# Editing a minibinder against a sigma-70 factor

An arginine stands among the leucines and isoleucines of one target helix, a charged hydrogen-bond donor in oily company. It belongs to a DNA-directed RNA polymerase sigma-70 factor from Bacteroidales, and the sequence used here may be just one domain of that protein.

Target sequence: MTTPEHVLAEFKSGKLETFYKNTYGQLLLYASRYLGNDYSFLAEDCVQDAIYKAYQQRETFSSVSTFKSFLYSCIRNAAIDILRKNHAQENYLSQQEEDIEFLNSIIEQETLNLLYTSIANLPEKYQKIFELNFQQGLKNAEIATLLGVTESAIKKQKAQMIELLRKDLRKKTGDDLLAIMIILSYLYNHIN

Starting minibinder, 64 residues: MSLLEALAGNPSMSAKEAQRLYQRFKRETSDPEEIFRDKLDLLLYIVLFAKPDEWDFDFDEEDE

Predicted starting complex, target first:
Amino acid sequence: MTTPEHVLAEFKSGKLETFYKNTYGQLLLYASRYLGNDYSFLAEDCVQDAIYKAYQQRETFSSVSTFKSFLYSCIRNAAIDILRKNHAQENYLSQQEEDIEFLNSIIEQETLNLLYTSIANLPEKYQKIFELNFQQGLKNAEIATLLGVTESAIKKQKAQMIELLRKDLRKKTGDDLLAIMIILSYLYNHIN
Amino acid sequence: MSLLEALAGNPSMSAKEAQRLYQRFKRETSDPEEIFRDKLDLLLYIVLFAKPDEWDFDFDEEDE
């Protein structure tokens, strides 16, 4: 299984195949959505510019987070330049902030809907733990007393619940959900 | 700013650090619907980003 850390390590060594297989599509999706219908045909230009810049300084990336942040920042800046060149330069950044907040709201609602659906498909005992802990606010010790088990058993069941949710969400979304969350993270950091 | 946006802005945050951020948001609001939404945001963050060995914690438990 290819991890983000492995992708970065190979990128730093000059081996780009894993990067193009595992990361390029996410960047292209981001660039296309940022540019909009009228300019999405330039999305590959934005992504290639970002890859070139990241490659030139590949030795400086110490973490997946800084690597991805750099890539998305470069793409955003290139896309802004394209949009500015083709539009009046009035309140451009203000319009982009409104679009980002709207997109963030849609993405957040969609990811929570997927999570909630995944919870509803859990075995009944994990649905009960979700109800008691998240909906009713009971602490692990209180749930343990109510269900007649140890607090350690509740902690193990919550860990298993999370593992099942992770597997289900990954099956339903693959890497698209993670890419969307990363996009939200980097857009927020560069707007604010 | 929602808790999910703050968590996504720091994807290297441990589950414990994320839980502390949730507790700060919880103290700053009295709306039960916001508190529940923030709990779901924390759960989503843990499911997506936290390592398996960090899943052993109580969402509502505060560190002293």

All structures and outcomes here are computed rather than measured, with each effect judged by comparing modelled interfaces. Every variant is made from the parent, the best design so far, and is compared with it. Edited residues always belong to the binder. At the outset, the model cannot place the binder on the target with confidence.

1. What does Asp58→Trp do in the binder's C-terminal loop? Prediction: no real change, so the parent stays. A small acid gives way to a large aromatic ring, but neither version has a reliable placement on the target, leaving no contacts to compare.

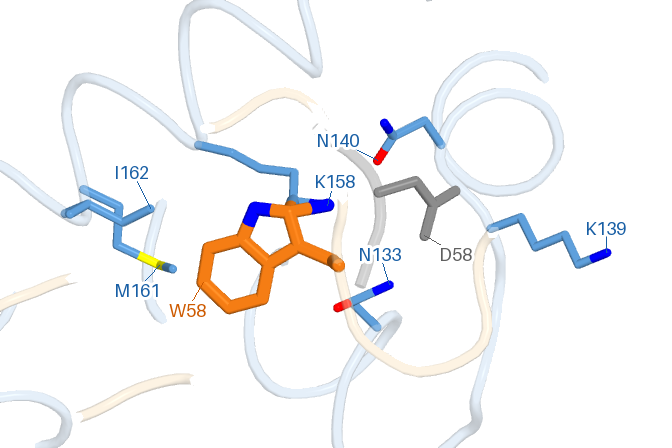
Asp58→Trp, with the old side chain in gray, the new one in orange, and target residues including Asn133, Lys139, Asn140 and Lys158 in blue. The close-ups each come from a single predicted structure, whose polar contacts are dashed; some don't hold up in repeat predictions, and the text doesn't count them.

2. How does Ile46→Lys fare in the binder's third helix? Prediction: a loss, and the edit is dropped. Trading a branched hydrocarbon for a charge may spoil a nonpolar surface, although both poses are too uncertain to confirm that.

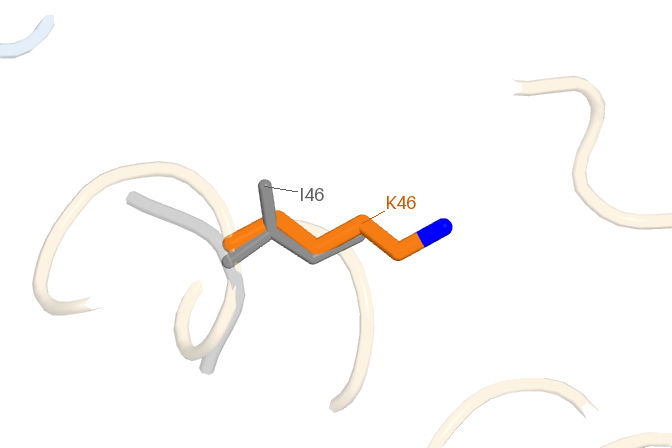
Ile46→Lys, with the old binder laid onto the new pose and no target residue near enough to draw.

3. What comes of Asp41→Phe, in the same helix? Prediction: a gain, and this variant becomes the parent. The binder now takes a definite position, with Phe41 against the target's Glu108 and Leu112. An aspartate here would face another acid and offer the leucine little, so removing the negative charge may matter as much as adding the ring.

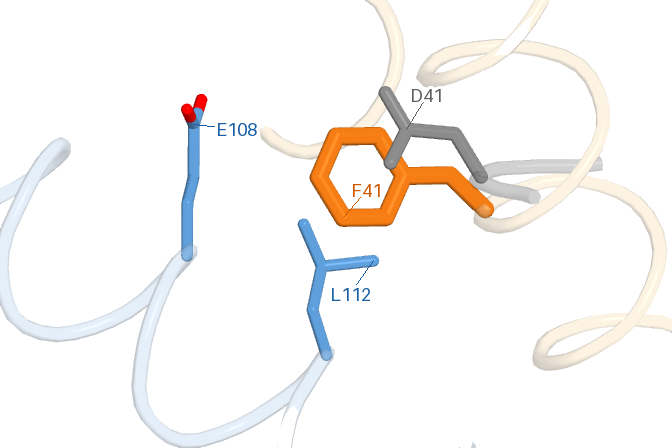
Asp41→Phe beside target residues Glu108 and Leu112.

4. What happens with Arg37→Asn + Leu43→Val + Asp56→Val? Prediction: the variant is less likely to bind, by the model, and is set aside. In the parent, Arg37 rests on target Leu112, Leu43 nestles among target Leu115, Phe130, Phe134 and Leu165, and the loop's Asp56 only grazes target Lys155. After the edits, the pose becomes uncertain again. Shortening Leu43 plausibly leaves a hydrophobic hollow underfilled, but any of the edits could contribute.

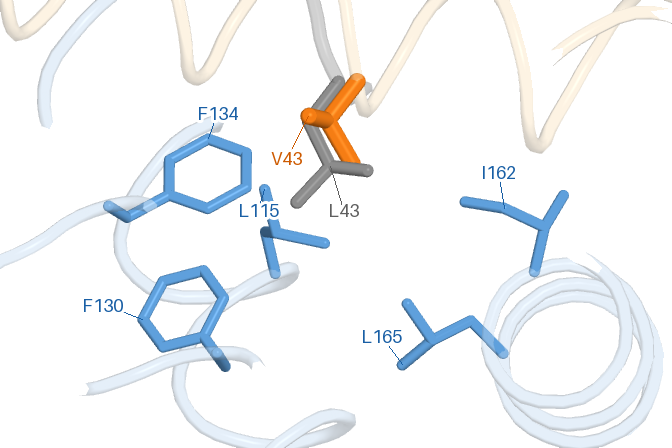
Leu43→Val with target residues Leu115, Phe130, Phe134, Ile162 and Leu165.

5. Where does Phe41→Lys + Asp58→Glu lead? Prediction: affinity is about level, and the parent is kept. Lys41 still lies against target Glu108 and Leu112 and adds a salt bridge to the glutamate. Glu58 hydrogen-bonds to target Asn140, which Asp58 hardly reaches. Elsewhere, binder Ser2 loses its hydrogen bond to target Glu108, and binder Leu40 leaves target Leu115. These changes may cancel, and position 41 does not appear to require a ring.

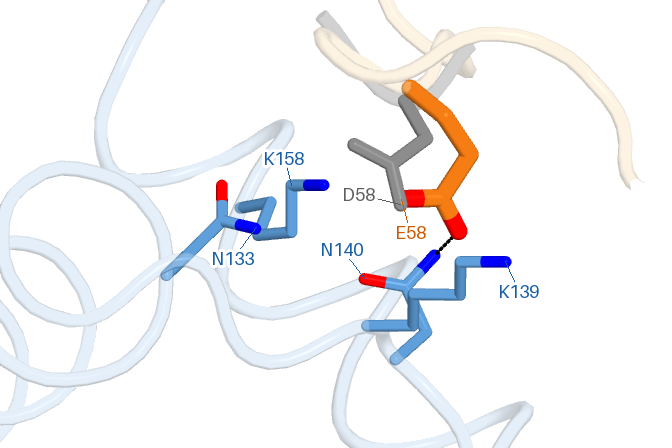
Asp58→Glu with target residues Asn133, Lys139, Asn140 and Lys158.

6. What is the effect of Tyr45→Arg + Phe59→Leu? Prediction: neither gain nor loss, so the edits are not kept. Position 45, in the third helix, has no consistent target partner with either side chain. In the loop, Leu59 gives up the contact Phe59 makes with target Phe134, and binder Lys39 loses its hydrogen bond to that residue's backbone. Both interactions seem dispensable in this parent.

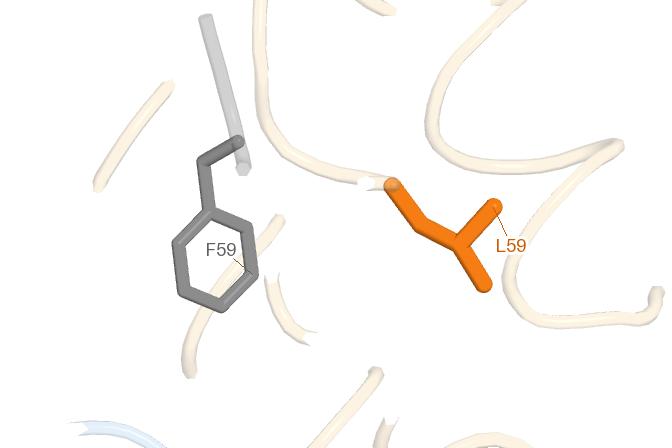
Phe59→Leu, with the old binder superimposed on the new pose and no target residue within drawing range.

7. How does the model respond to Glu5→Gln + Trp55→Phe? Prediction: affinity is higher, and both edits carry forward. In the first helix, Gln5 touches target Asn104 without the hydrogen bond that Glu5 makes. In the loop, Phe55 covers the same target residues as the tryptophan: Ala159, Ile162, Glu163 and Arg166. Binder Lys39 loses its bond to the target's Phe134 backbone, and binder Leu44 parts from target Thr111. The smaller ring may fit more comfortably, but the contacts do not explain the gain.

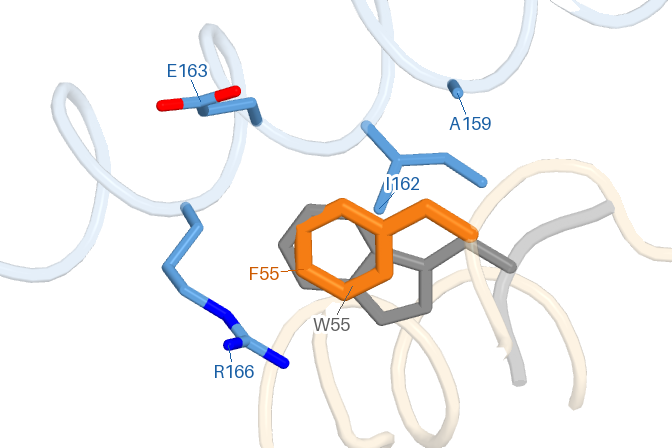
Trp55→Phe with target residues Ala159, Ile162, Glu163 and Arg166.

8. What does one more carbon do, in Val47→Ile? Prediction: essentially no difference, and the parent stands. Both versions of this third-helix residue touch target Leu165 and Arg166, and both hydrogen-bond to the arginine through their backbone. Isoleucine also reaches target Leu169, with no evident benefit.

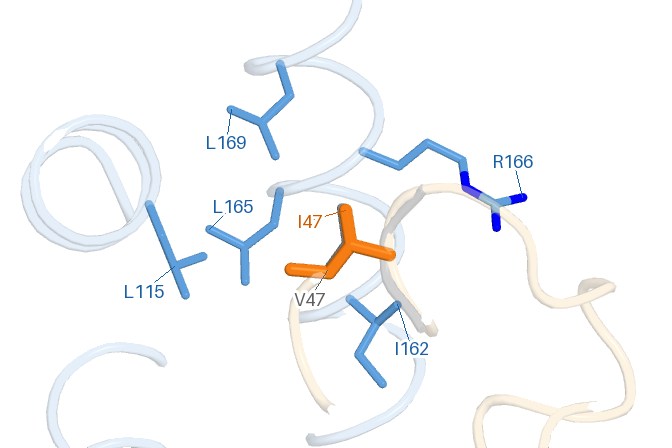
Val47→Ile with target residues Leu115, Ile162, Leu165, Arg166 and Leu169.

9. What about Met1→Trp + Ser2→Lys at the N-terminus? Prediction: affinity is lower, and the pair is discarded. Met1 leans on target Tyr188, whereas Trp1 meets target Asn104, Glu108 and Leu184. Ser2's hydrogen bond to target Glu108 disappears, Lys2 finds no lasting partner, and binder Leu4 also loses touch with that glutamate. The bulky indole may be displacing its neighbours, though the edits are not tested separately.

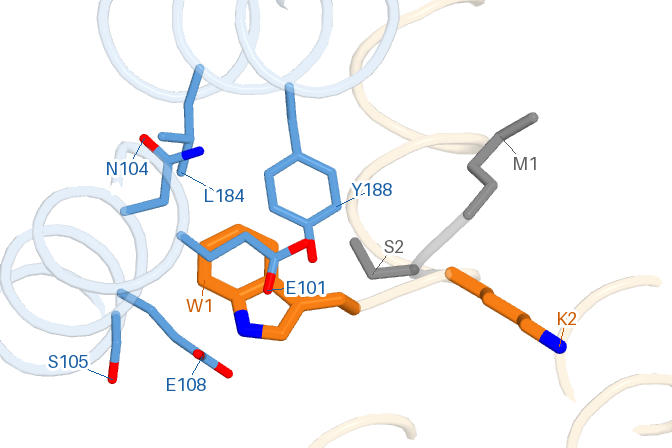
Met1→Trp + Ser2→Lys, with the old binder laid onto the new pose, near target residues including Asn104, Glu108, Leu184 and Tyr188.

10. How does Met1→Pro + Gly9→Ala + Phe36→Tyr compare? Prediction: this variant is more likely to bind, by the model, and takes over as parent. Pro1 keeps the contact with target Tyr188, and Ala9 joins it there, whereas Gly9 only skims target Ser185. In the third helix, Tyr36 retains the ring's contacts with target Phe134 and Gln135 and adds a hydrogen bond to target Tyr116. Binder Leu40 also gains contact with target Phe134. Alanine may steady the first helix too, but no single edit can claim the credit.

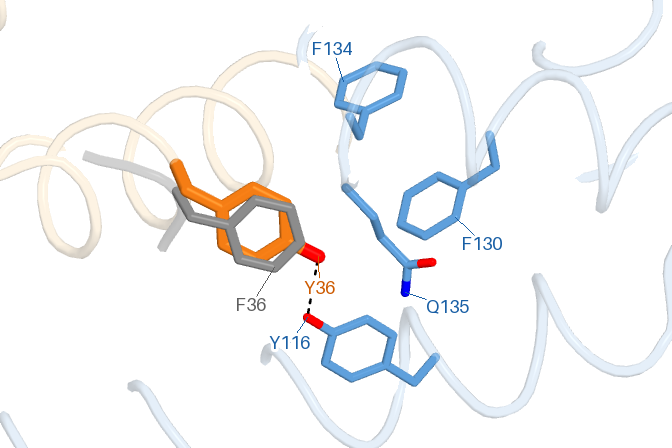
Phe36→Tyr with target residues Tyr116, Phe130, Phe134 and Gln135.

11. What follows from Ile46→Asp + Phe55→Asn + Phe59→Asp? Prediction: a large loss, so the parent remains. Asp46 keeps the backbone hydrogen bond to target Arg166 but loses isoleucine's contact with target Ile162. Asn55 abandons the target patch from Ala159 to Arg166, and Asp59 lets go of target Phe134. Binder Phe57 now meets target Phe134 and Ile162, without making up the difference. The likely cause is the combined removal of nonpolar side chains from a largely greasy surface.

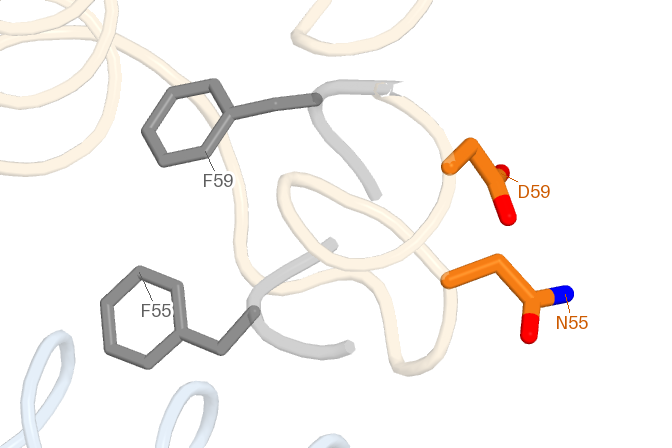
Phe55→Asn + Phe59→Asp, with the old binder overlaid on the new pose and no target residue close enough to show.

12. What does Glu33→Val do in the third helix? Prediction: binding is about as likely as before, and the edit is left behind. Neither side chain holds a contact with the target, which probably explains the indifference.

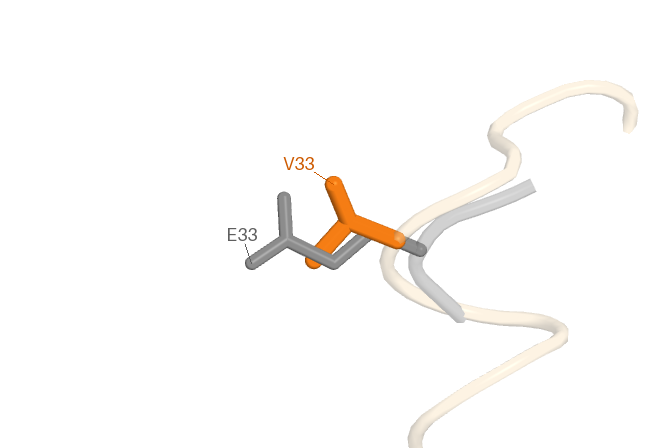
Glu33→Val, with no target residue near enough to draw.

13. How does Leu7→Tyr + Arg37→Asp + Asp63→Asn turn out? Prediction: a loss, and none of the edits is kept. In the first helix, Tyr7 lies against target Met181 and Ser185, where leucine only brushes the methionine. Position 63 stays unengaged. Asp37, however, forfeits arginine's salt bridge to target Glu108 and its contact with target Leu112. Meanwhile, binder Lys39 shifts its hydrogen bond from the target's Asn133 backbone to that of Phe134, and binder Phe57 reaches target Ile162. Charge reversal near the target's Glu108 is a plausible, unproven culprit.

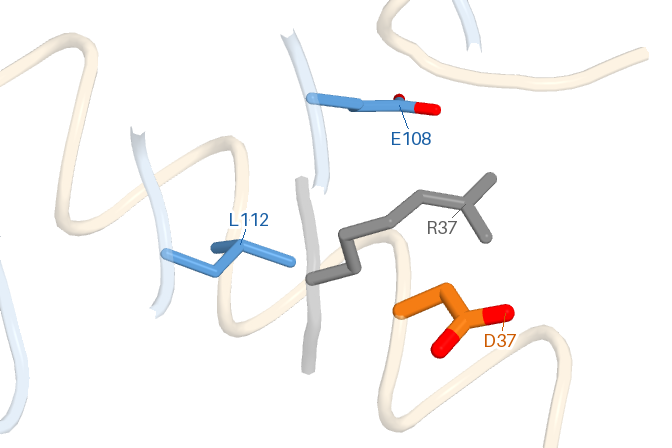
Arg37→Asp with target residues Glu108 and Leu112.

14. What happens with Phe57→Ile in the C-terminal loop? Prediction: a large gain, making this the new parent. Neither residue has a persistent target contact, so direct packing does not explain it. Elsewhere, binder Leu43 gains contact with target Leu165, binder Phe49 meets target Leu178, and binder Asp60 hydrogen-bonds to target Asn133, while binder Leu4 leaves target Thr111. Isoleucine may let the loop and third helix seat themselves better.

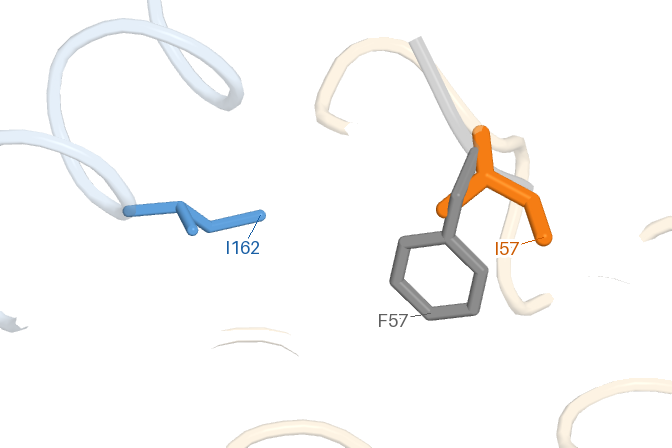
Phe57→Ile with target residue Ile162.

15. What does Val47→Ile do in this parent? Prediction: affinity is roughly unchanged, and valine stays. Isoleucine trades target Ile162 for Leu169 while keeping target Leu165 and Arg166, backbone hydrogen bond included. Binder Leu43 and Phe49 lose their respective contacts with target Leu165 and Leu178, so the extra bulk seems merely to redistribute the packing.

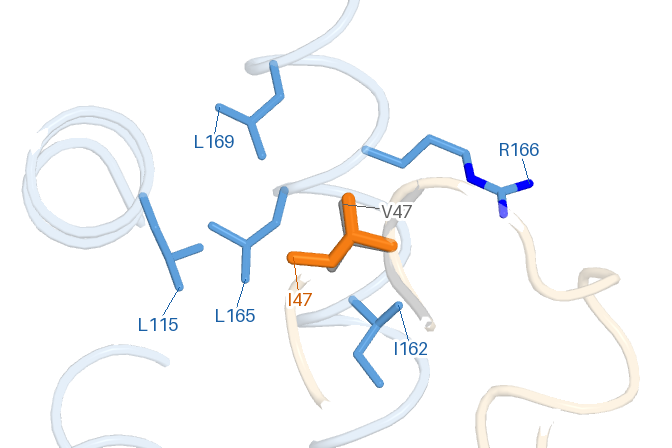
Val47→Ile among target residues Leu115, Ile162, Leu165, Arg166 and Leu169.

16. How does Leu4→Phe fare in the first helix? Prediction: no appreciable shift, so the parent is retained. The ring keeps leucine's contacts with target Glu108 and Leu184 and adds target Ile107. Binder Ser2 loses its hydrogen bond to target Glu108, perhaps offsetting the addition.

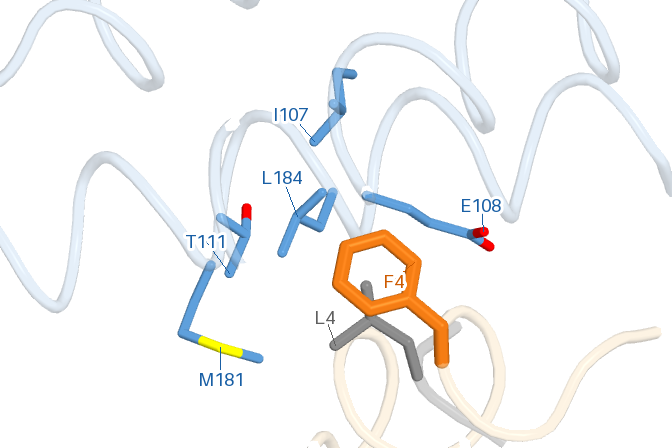
Leu4→Phe with target residues Ile107, Glu108, Thr111, Met181 and Leu184.

The best design overall is variant 14, which carries Met1→Pro + Glu5→Gln + Gly9→Ala + Phe36→Tyr + Asp41→Phe + Trp55→Phe + Phe57→Ile. Its predicted affinity is far higher than that of the starting design, and the model is confident of its interface.

Final sequence: PSLLQALAANPSMSAKEAQRLYQRFKRETSDPEEIYRDKLFLLLYIVLFAKPDEFDIDFDEEDE

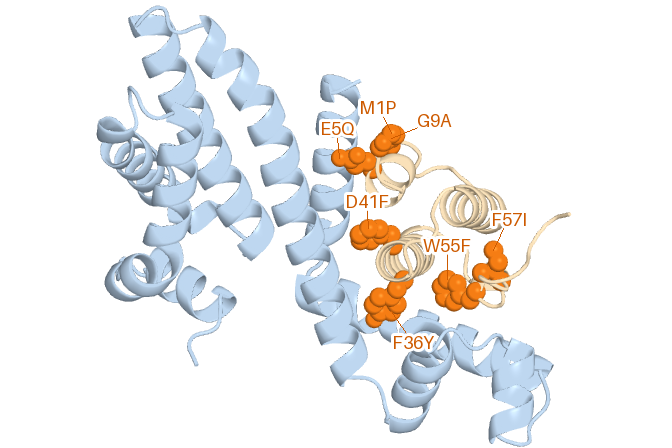
The whole final complex, with the target in pale blue, the binder in pale orange, and side chains that differ from the start as orange spheres.

Against this target, the predictions favor a hydrophobic face on the binder's third helix. Binder Leu40, Leu43, Ile46 and Val47 together cover the target surface formed by Leu112, Leu115, Phe130, Phe134, Ile162 and Leu165. The target's prominent arginine, Arg166, hydrogen-bonds to the binder backbone at positions 46, 47 and 50, which suggests preserving the shape of that helix end.

Around this core, the favored binder has a tyrosine at 36 to reach target Tyr116, a phenylalanine at 55 to lie over target Ile162 and Arg166, and isoleucine rather than phenylalanine at 57. Near target Glu108, the modelled interface suits serine at 2, arginine at 37 and a side chain with ample hydrocarbon at 41, either phenylalanine or possibly lysine.

The predictions argue against acids at binder positions 37 and 41, a shorter side chain at 43, a charge at 46, small polar replacements for the rings at 55 and 59, and a bulky pair at the N-terminus. Apart from those at 41 and 46, these warnings rest on combined edits. Extra bulk at 4 or 47 reaches new target residues but brings no predicted gain.